The surface covered by the binder lay across several strands of the target and their adjoining loops, where aromatic and aliphatic side chains were interspersed with charged ones. The target was UPF0125 protein AM305_10801 from Actinobacillus, possibly a single domain of it, and the binder was a helical miniprotein of 75 residues. All structures and binding outcomes described here came from computational prediction, not from measurement.

Target sequence: MSEKIIVEVAYAYPNRFFLKKIELDESTSIQNVILKSGILEKYTEIDLRENKIGIFSRPAKLTDMVEHGDRIEIYRPLLADPKEIRRKRAAEQAAKEK

Starting binder sequence: SLDEIRRESEGFVERMKRIVEGLKKDPGSEELREGFIHLAVMVRNNVLDLLDDPAVKAIKDQLLDLNPQFRRIYQ

The binder's second helix ran from target E8, L19 and F17 across A12 to Y75 and R76, while its third helix met the target loop containing F56 and S57. Each variant was made from the best design so far and compared with it.

## Variant 1: E8V and L64W

Combining E8V in the first helix with L64W in the third gave a predicted loss. Binder E8 had only grazed target L79, and binder L64 had only grazed target S57. The variant could not be placed reliably, and such marginal contacts did not explain why. Both changes were dropped.

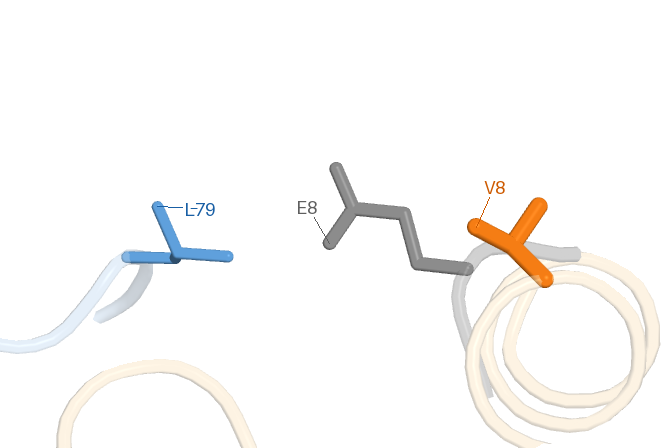
E8V near target L79, overlaid on the earlier pose, with the old side chain gray, the new one orange and target residues blue. In every panel, a dashed line is a polar contact in that particular model; the description keeps to bonds found in a majority of the models.

## Variant 2: R44L

R44L, in the second helix, produced a large predicted loss. Binder R44 had rested against target S57 and Y75 and hydrogen-bonded to the S57 backbone. Leucine is shorter, branched and unable to make that side-chain bond, so it may have fitted the site poorly, although no dependable pose emerged to confirm this.

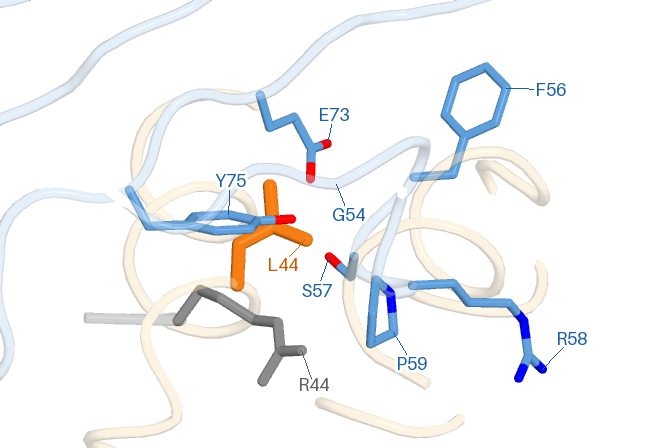
R44L overlaid on the earlier pose, among target residues including S57 and Y75.

## Variant 3: E8W and E34R

A large predicted loss followed E8W with E34R. Binder E8 had been peripheral, whereas binder E34, in the second helix, had lain against target L19. The pair added bulk and removed negative charge, leaving the binding mode uncertain. Neither change could be blamed individually.

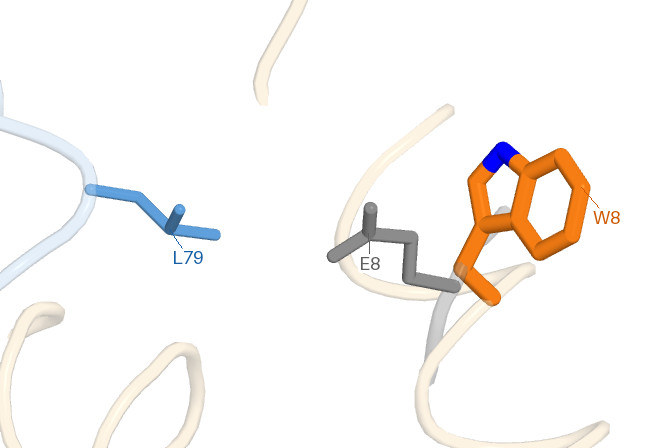
E8W overlaid on the earlier pose, beside target L79.

## Variant 4: R33V and D52T

R33V and D52T together led to a large predicted loss. Binder R33, in the second helix, had formed a salt bridge with target E8, despite the nearby positive charge of target R71. Binder D52, in a loop, had no consistent contact. Valine cannot supply the bridge, which made R33V the likelier cause, but the variant's placement was unresolved.

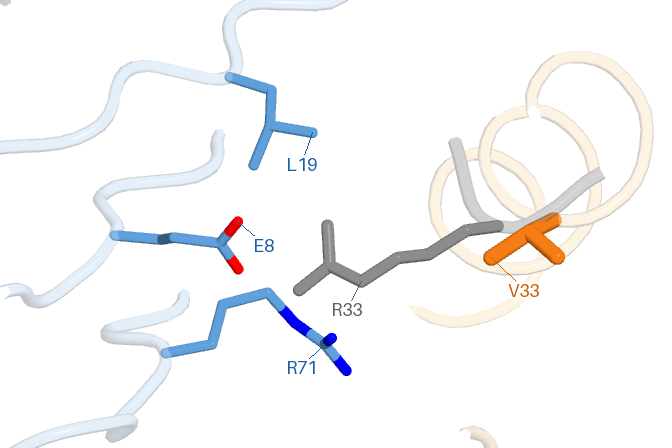
R33V with target E8, L19 and R71.

## Variant 5: R33Q

On its own, R33Q also brought a large predicted loss. Glutamine retains polarity and can form hydrogen bonds, but lacks arginine's charge and reach. No reliable complex was obtained, suggesting that pairing with target E8 mattered more than relieving any repulsion from target R71.

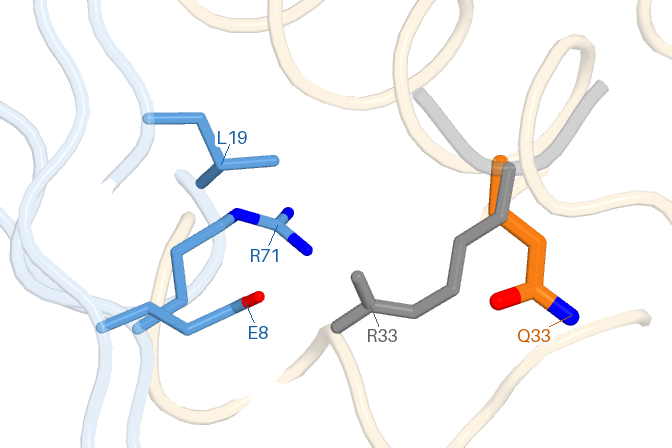
R33Q overlaid on the earlier pose, near target E8, L19 and R71.

## Variant 6: L51W and Y74F

The variant carrying L51W and Y74F showed a large predicted loss. Neither binder L51, in a loop, nor binder Y74, in the third helix, had touched the target consistently, so the contacts offered no explanation for the uncertain pose. An effect on the binder's own fold was possible.

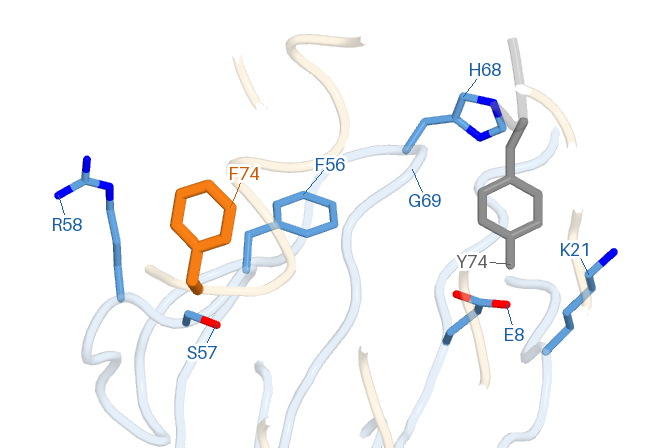
Y74F overlaid on the earlier pose, with target residues including F56, H68 and G69.

## Variant 7: R33M and L64I

Pairing R33M with L64I resulted in a large predicted loss. Methionine keeps much of arginine's length but cannot form a salt bridge with target E8, while isoleucine was a conservative replacement at the light contact with target S57. The complex was poorly defined. The result fitted a need for charge at binder position 33, without excluding a contribution from L64I.

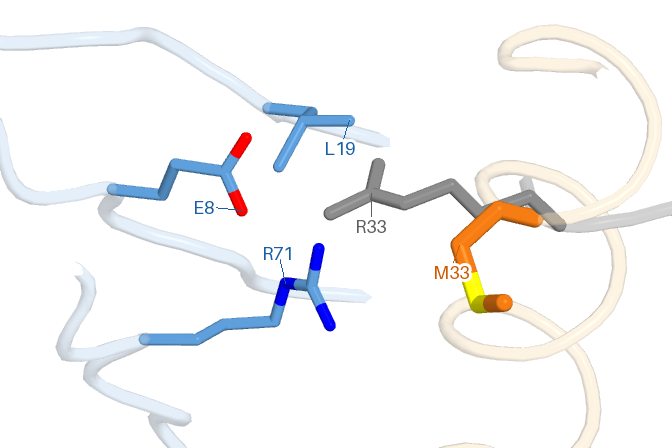
R33M with target E8, L19 and R71.

## Variant 8: N46S

N46S left predicted binding essentially unchanged. Binder N46, in the second helix, had hydrogen-bonded to target R76 and leaned on target L79; the shorter serine merely brushed target R76 and L78. The asparagine's contacts therefore appeared dispensable, but with no improvement the change was not kept.

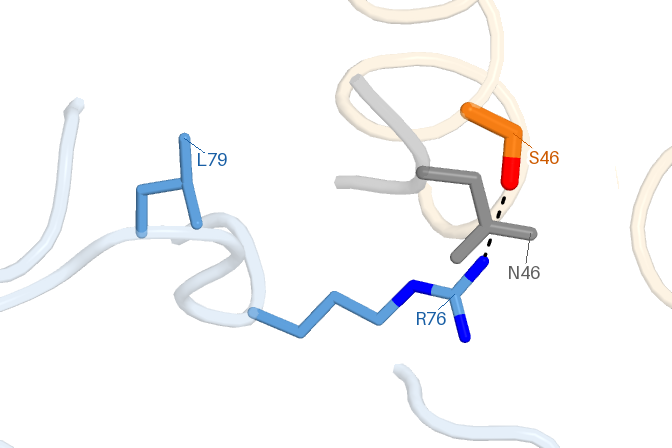
N46S beside target R76 and L79.

## Variant 9: E34A and L63F

There was neither a predicted gain nor a loss from E34A with L63F. Binder A34 only skimmed target F17 and L19, where glutamate had sat against L19. In the third helix, binder F63 met target S57 as leucine had, and binder D49 gained contact with target L78 and P82. Both changes seemed tolerated, though their effects might have cancelled, and neither was retained.

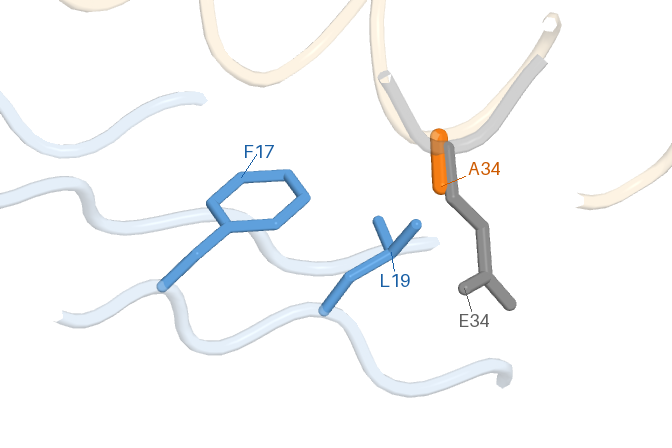
E34A beside target F17 and L19.

## Variant 10: V41R and L64S

V41R, accompanied by L64S, incurred a large predicted loss. Binder V41 had occupied the middle of the interface, against target Y11, A12, E73 and Y75. A long, charged arginine probably could not fit a site suited to compact valine, even with the acidic target E73 nearby. This remained an inference, since the pose was unreliable and binder L64 had also been replaced.

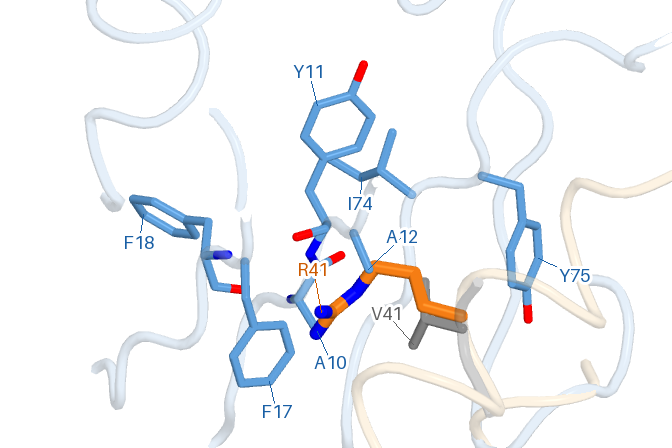
V41R overlaid on the earlier pose, among target residues including Y11, A12 and Y75.

## Variant 11: E34Q and I37P

Introducing E34Q and I37P caused a large predicted loss. Binder I37 had nestled against target F17, L19 and R71, and binder E34 had also met L19. Proline removes a backbone hydrogen-bond donor and tends to kink a helix, making it the more plausible culprit. The changes were not separated, however, and no convincing pose was found.

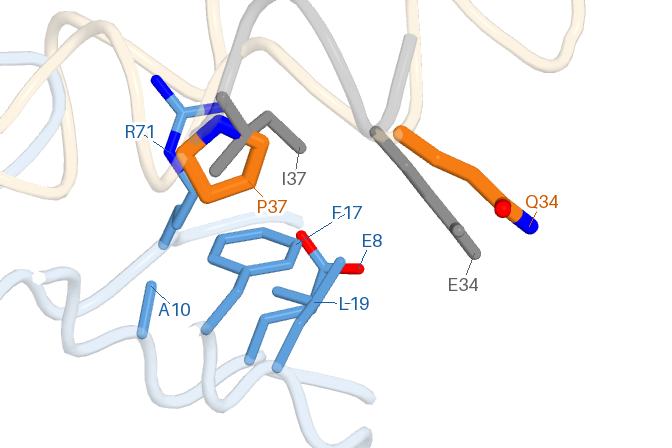
I37P and E34Q overlaid on the earlier pose, near target residues including F17, L19 and R71.

## Variant 12: R33N and N46S

With R33N and N46S, the outcome was a large predicted loss. The binder had no well-defined position on the target. Because N46S alone had been neutral, the result pointed to R33N. Like valine, glutamine and methionine, asparagine lacked the charge to pair with target E8.

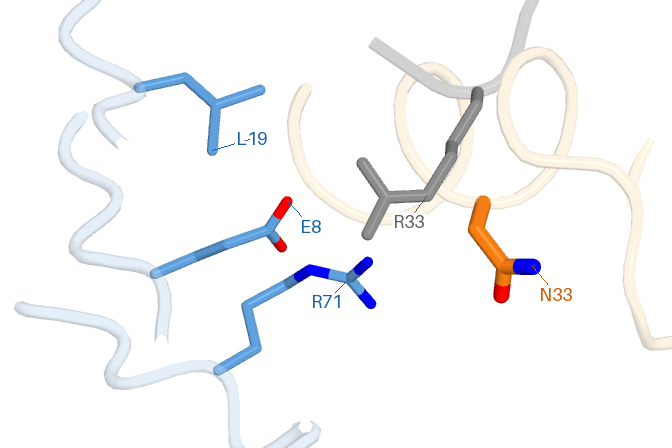
R33N with target E8, L19 and R71.

## Variant 13: N67D and R71Y

Predicted binding held about level when N67D and R71Y were placed in the third helix. Binder N67 had lain against target F56 and hydrogen-bonded to its backbone and to target S57 and R71; aspartate instead formed a salt bridge with target R71. Binder Y71 gave up arginine's salt bridge to target D70, but stayed against target F56 and reached G69. The new interactions apparently offset the old, and the starting design remained the best so far.

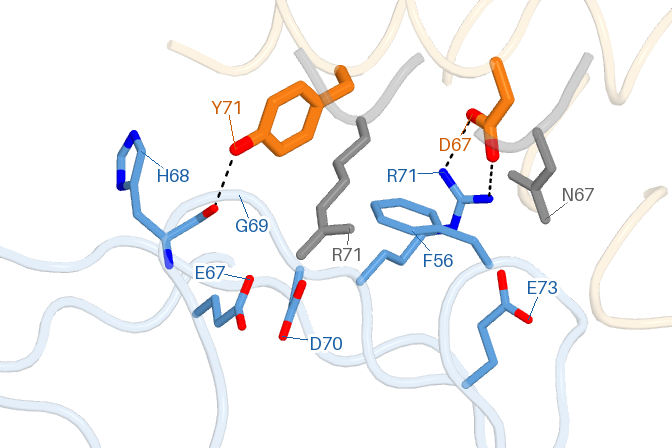
R71Y and N67D among target residues including F56, G69, D70 and R71.

## Variant 14: K60Y

K60Y, in the third helix, yielded a large predicted gain. Binder K60 had made no lasting contact, whereas tyrosine hydrogen-bonded to the backbone of target S57. Its rigid ring may have presented a donor to this loop more steadily than flexible lysine could.

The second helix adjusted as well. Binder N45 gained contact with target Y13 and a hydrogen bond from its own backbone to target R76, which binder L48 now also touched. Binder H38 lost its bond to the target Y13 backbone, and binder M42 left target Y13 and P14. The gain thus belonged to K60Y, though perhaps not solely to its new bond. This variant became the best design so far.

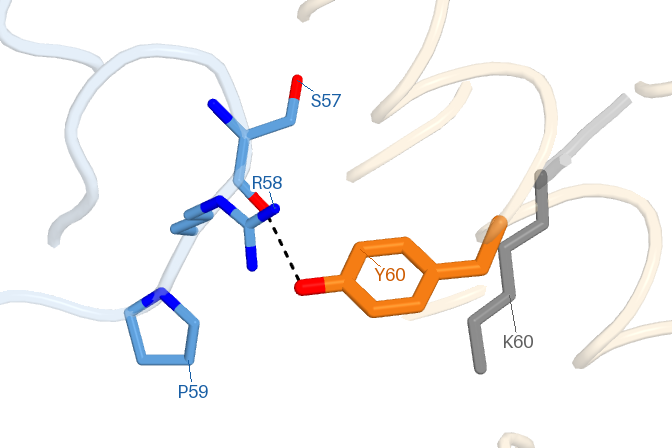
K60Y beside target S57, R58 and P59.

## Variant 15: H38D and L48N

Adding H38D and L48N to the Y60 design gave a large predicted loss. In the second helix, binder H38 had rested on target F17, and binder L48 had fitted against target K52, Y75, R76 and L78. Aspartate is a poor partner for an aromatic face, and asparagine offers less nonpolar surface than leucine. Either could have accounted for the failure to reach a reliable pose.

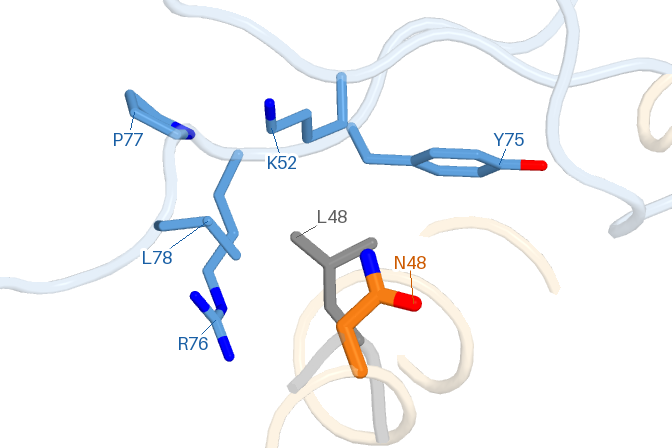
L48N overlaid on the earlier pose, among target residues including K52, Y75, R76 and L78.

## Variant 16: N67Y

A large predicted loss came from N67Y alone. Tyrosine still touched target F56 and hydrogen-bonded to target R71, but lost the bonds to target S57 and the F56 backbone. The binder shifted: its R44 no longer bonded to the target S57 backbone, and its N45 lost recently gained contacts with target Y13 and R76, although its H38 recovered the bond to Y13. Since the smaller aspartate had been tolerated alongside R71Y, the ring's bulk was a likely problem.

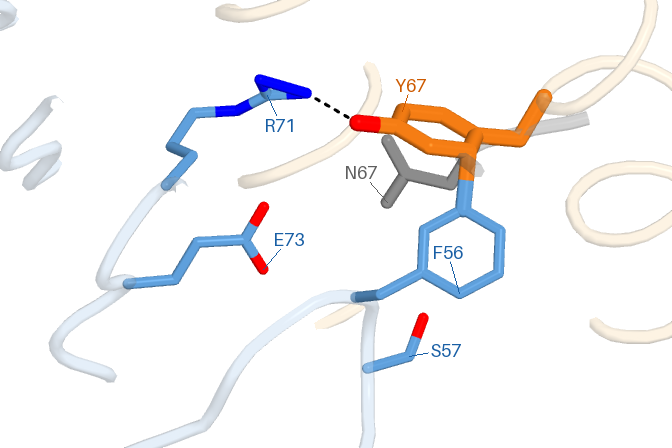
N67Y with target F56, S57, R71 and E73.

## Variant 17: R44M

The single change R44M registered a large predicted loss. Methionine stayed against target S57 and Y75 but could not hydrogen-bond to the S57 backbone. Binder N45 and L48 both lost contact with target Y75, and binder R33 came close to the like-charged target R71. New contacts from binder E34 to target L19 and binder M42 to target A12 apparently did not compensate for the looser fit around Y75.

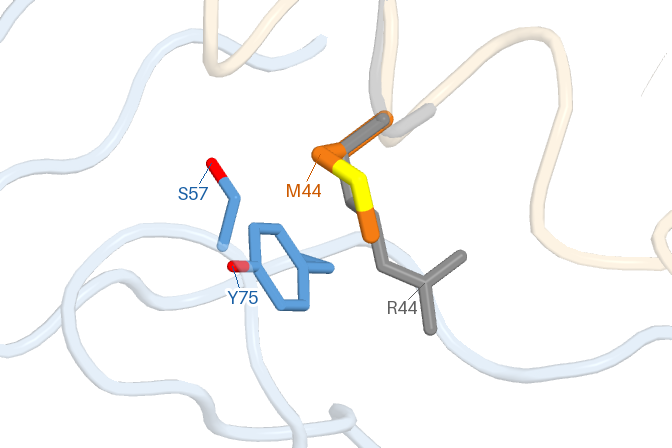
R44M beside target S57 and Y75, with the old binder laid onto the new pose.

## Variant 18: R44M and P68D

R44M together with P68D delivered a predicted gain. Binder M44 again met target S57 and Y75 without the hydrogen bond, but this time binder N45 and L48 did not lose their contacts, and binder E34 again reached target L19. Binder position 68, in the third helix, made no consistent contact as either proline or aspartate.

The comparison with R44M alone showed that P68D made the difference when methionine was present, and that arginine's hydrogen bond was not indispensable. Direct contacts did not explain this; removing proline may have let the helix settle more favorably. P68D was never tested alone, so whether methionine helped was unknown. Both changes were kept.

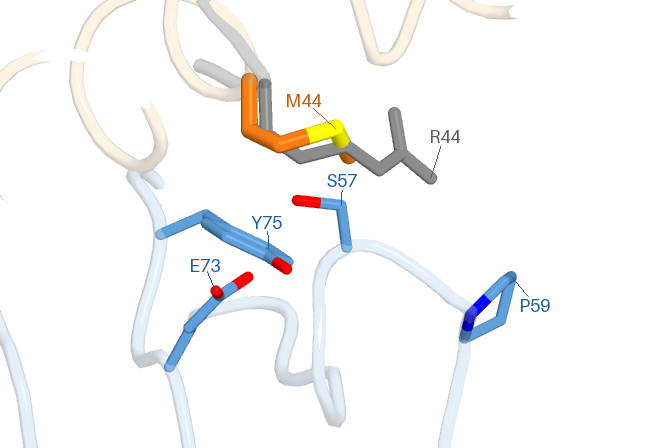
R44M with target S57, P59, E73 and Y75.

## The final design and the target's preferences

The best design overall carried R44M, K60Y and P68D. It showed a large predicted gain over the start, and its interface was modelled with confidence.

Final binder sequence: SLDEIRRESEGFVERMKRIVEGLKKDPGSEELREGFIHLAVMVMNNVLDLLDDPAVKAIYDQLLDLNDQFRRIYQ

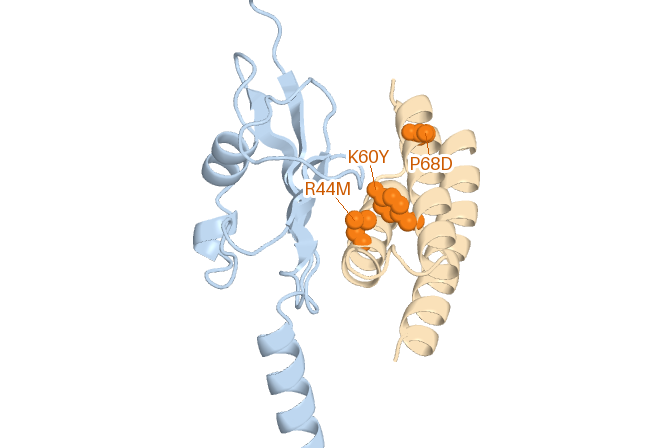
The final complex, with the target pale blue, the binder pale orange and side chains that differ from the start shown as orange spheres.

Along the binder's second helix, the predictions favored a positively charged arginine at 33, opposite target E8. The nonpolar core came from binder I37 against target L19, compact V41 against target A12 and Y75, and L48 against target Y75 and L78, with binder H38 covering target F17. Support for these came from contacts and paired changes only. Binder N45 bonded to the backbone of target A12 and R76, and binder D49 paired with R76, though neither was varied. Binder position 44 suited a long, unbranched side chain against target S57 and Y75: arginine, or methionine when accompanied by D68.

On the third helix, the predictions favored hydrogen bonding to the target's F56 and S57 loop, through tyrosine at binder position 60 and a small polar residue at 67. Binder positions 34, 46, 63 and 71 appeared more permissive. They disfavored neutral replacements at binder position 33, leucine at 44 and a bulky ring at 67. Less certainly, they argued against proline at 37, arginine at 41, and small charged or polar replacements at 38 and 48.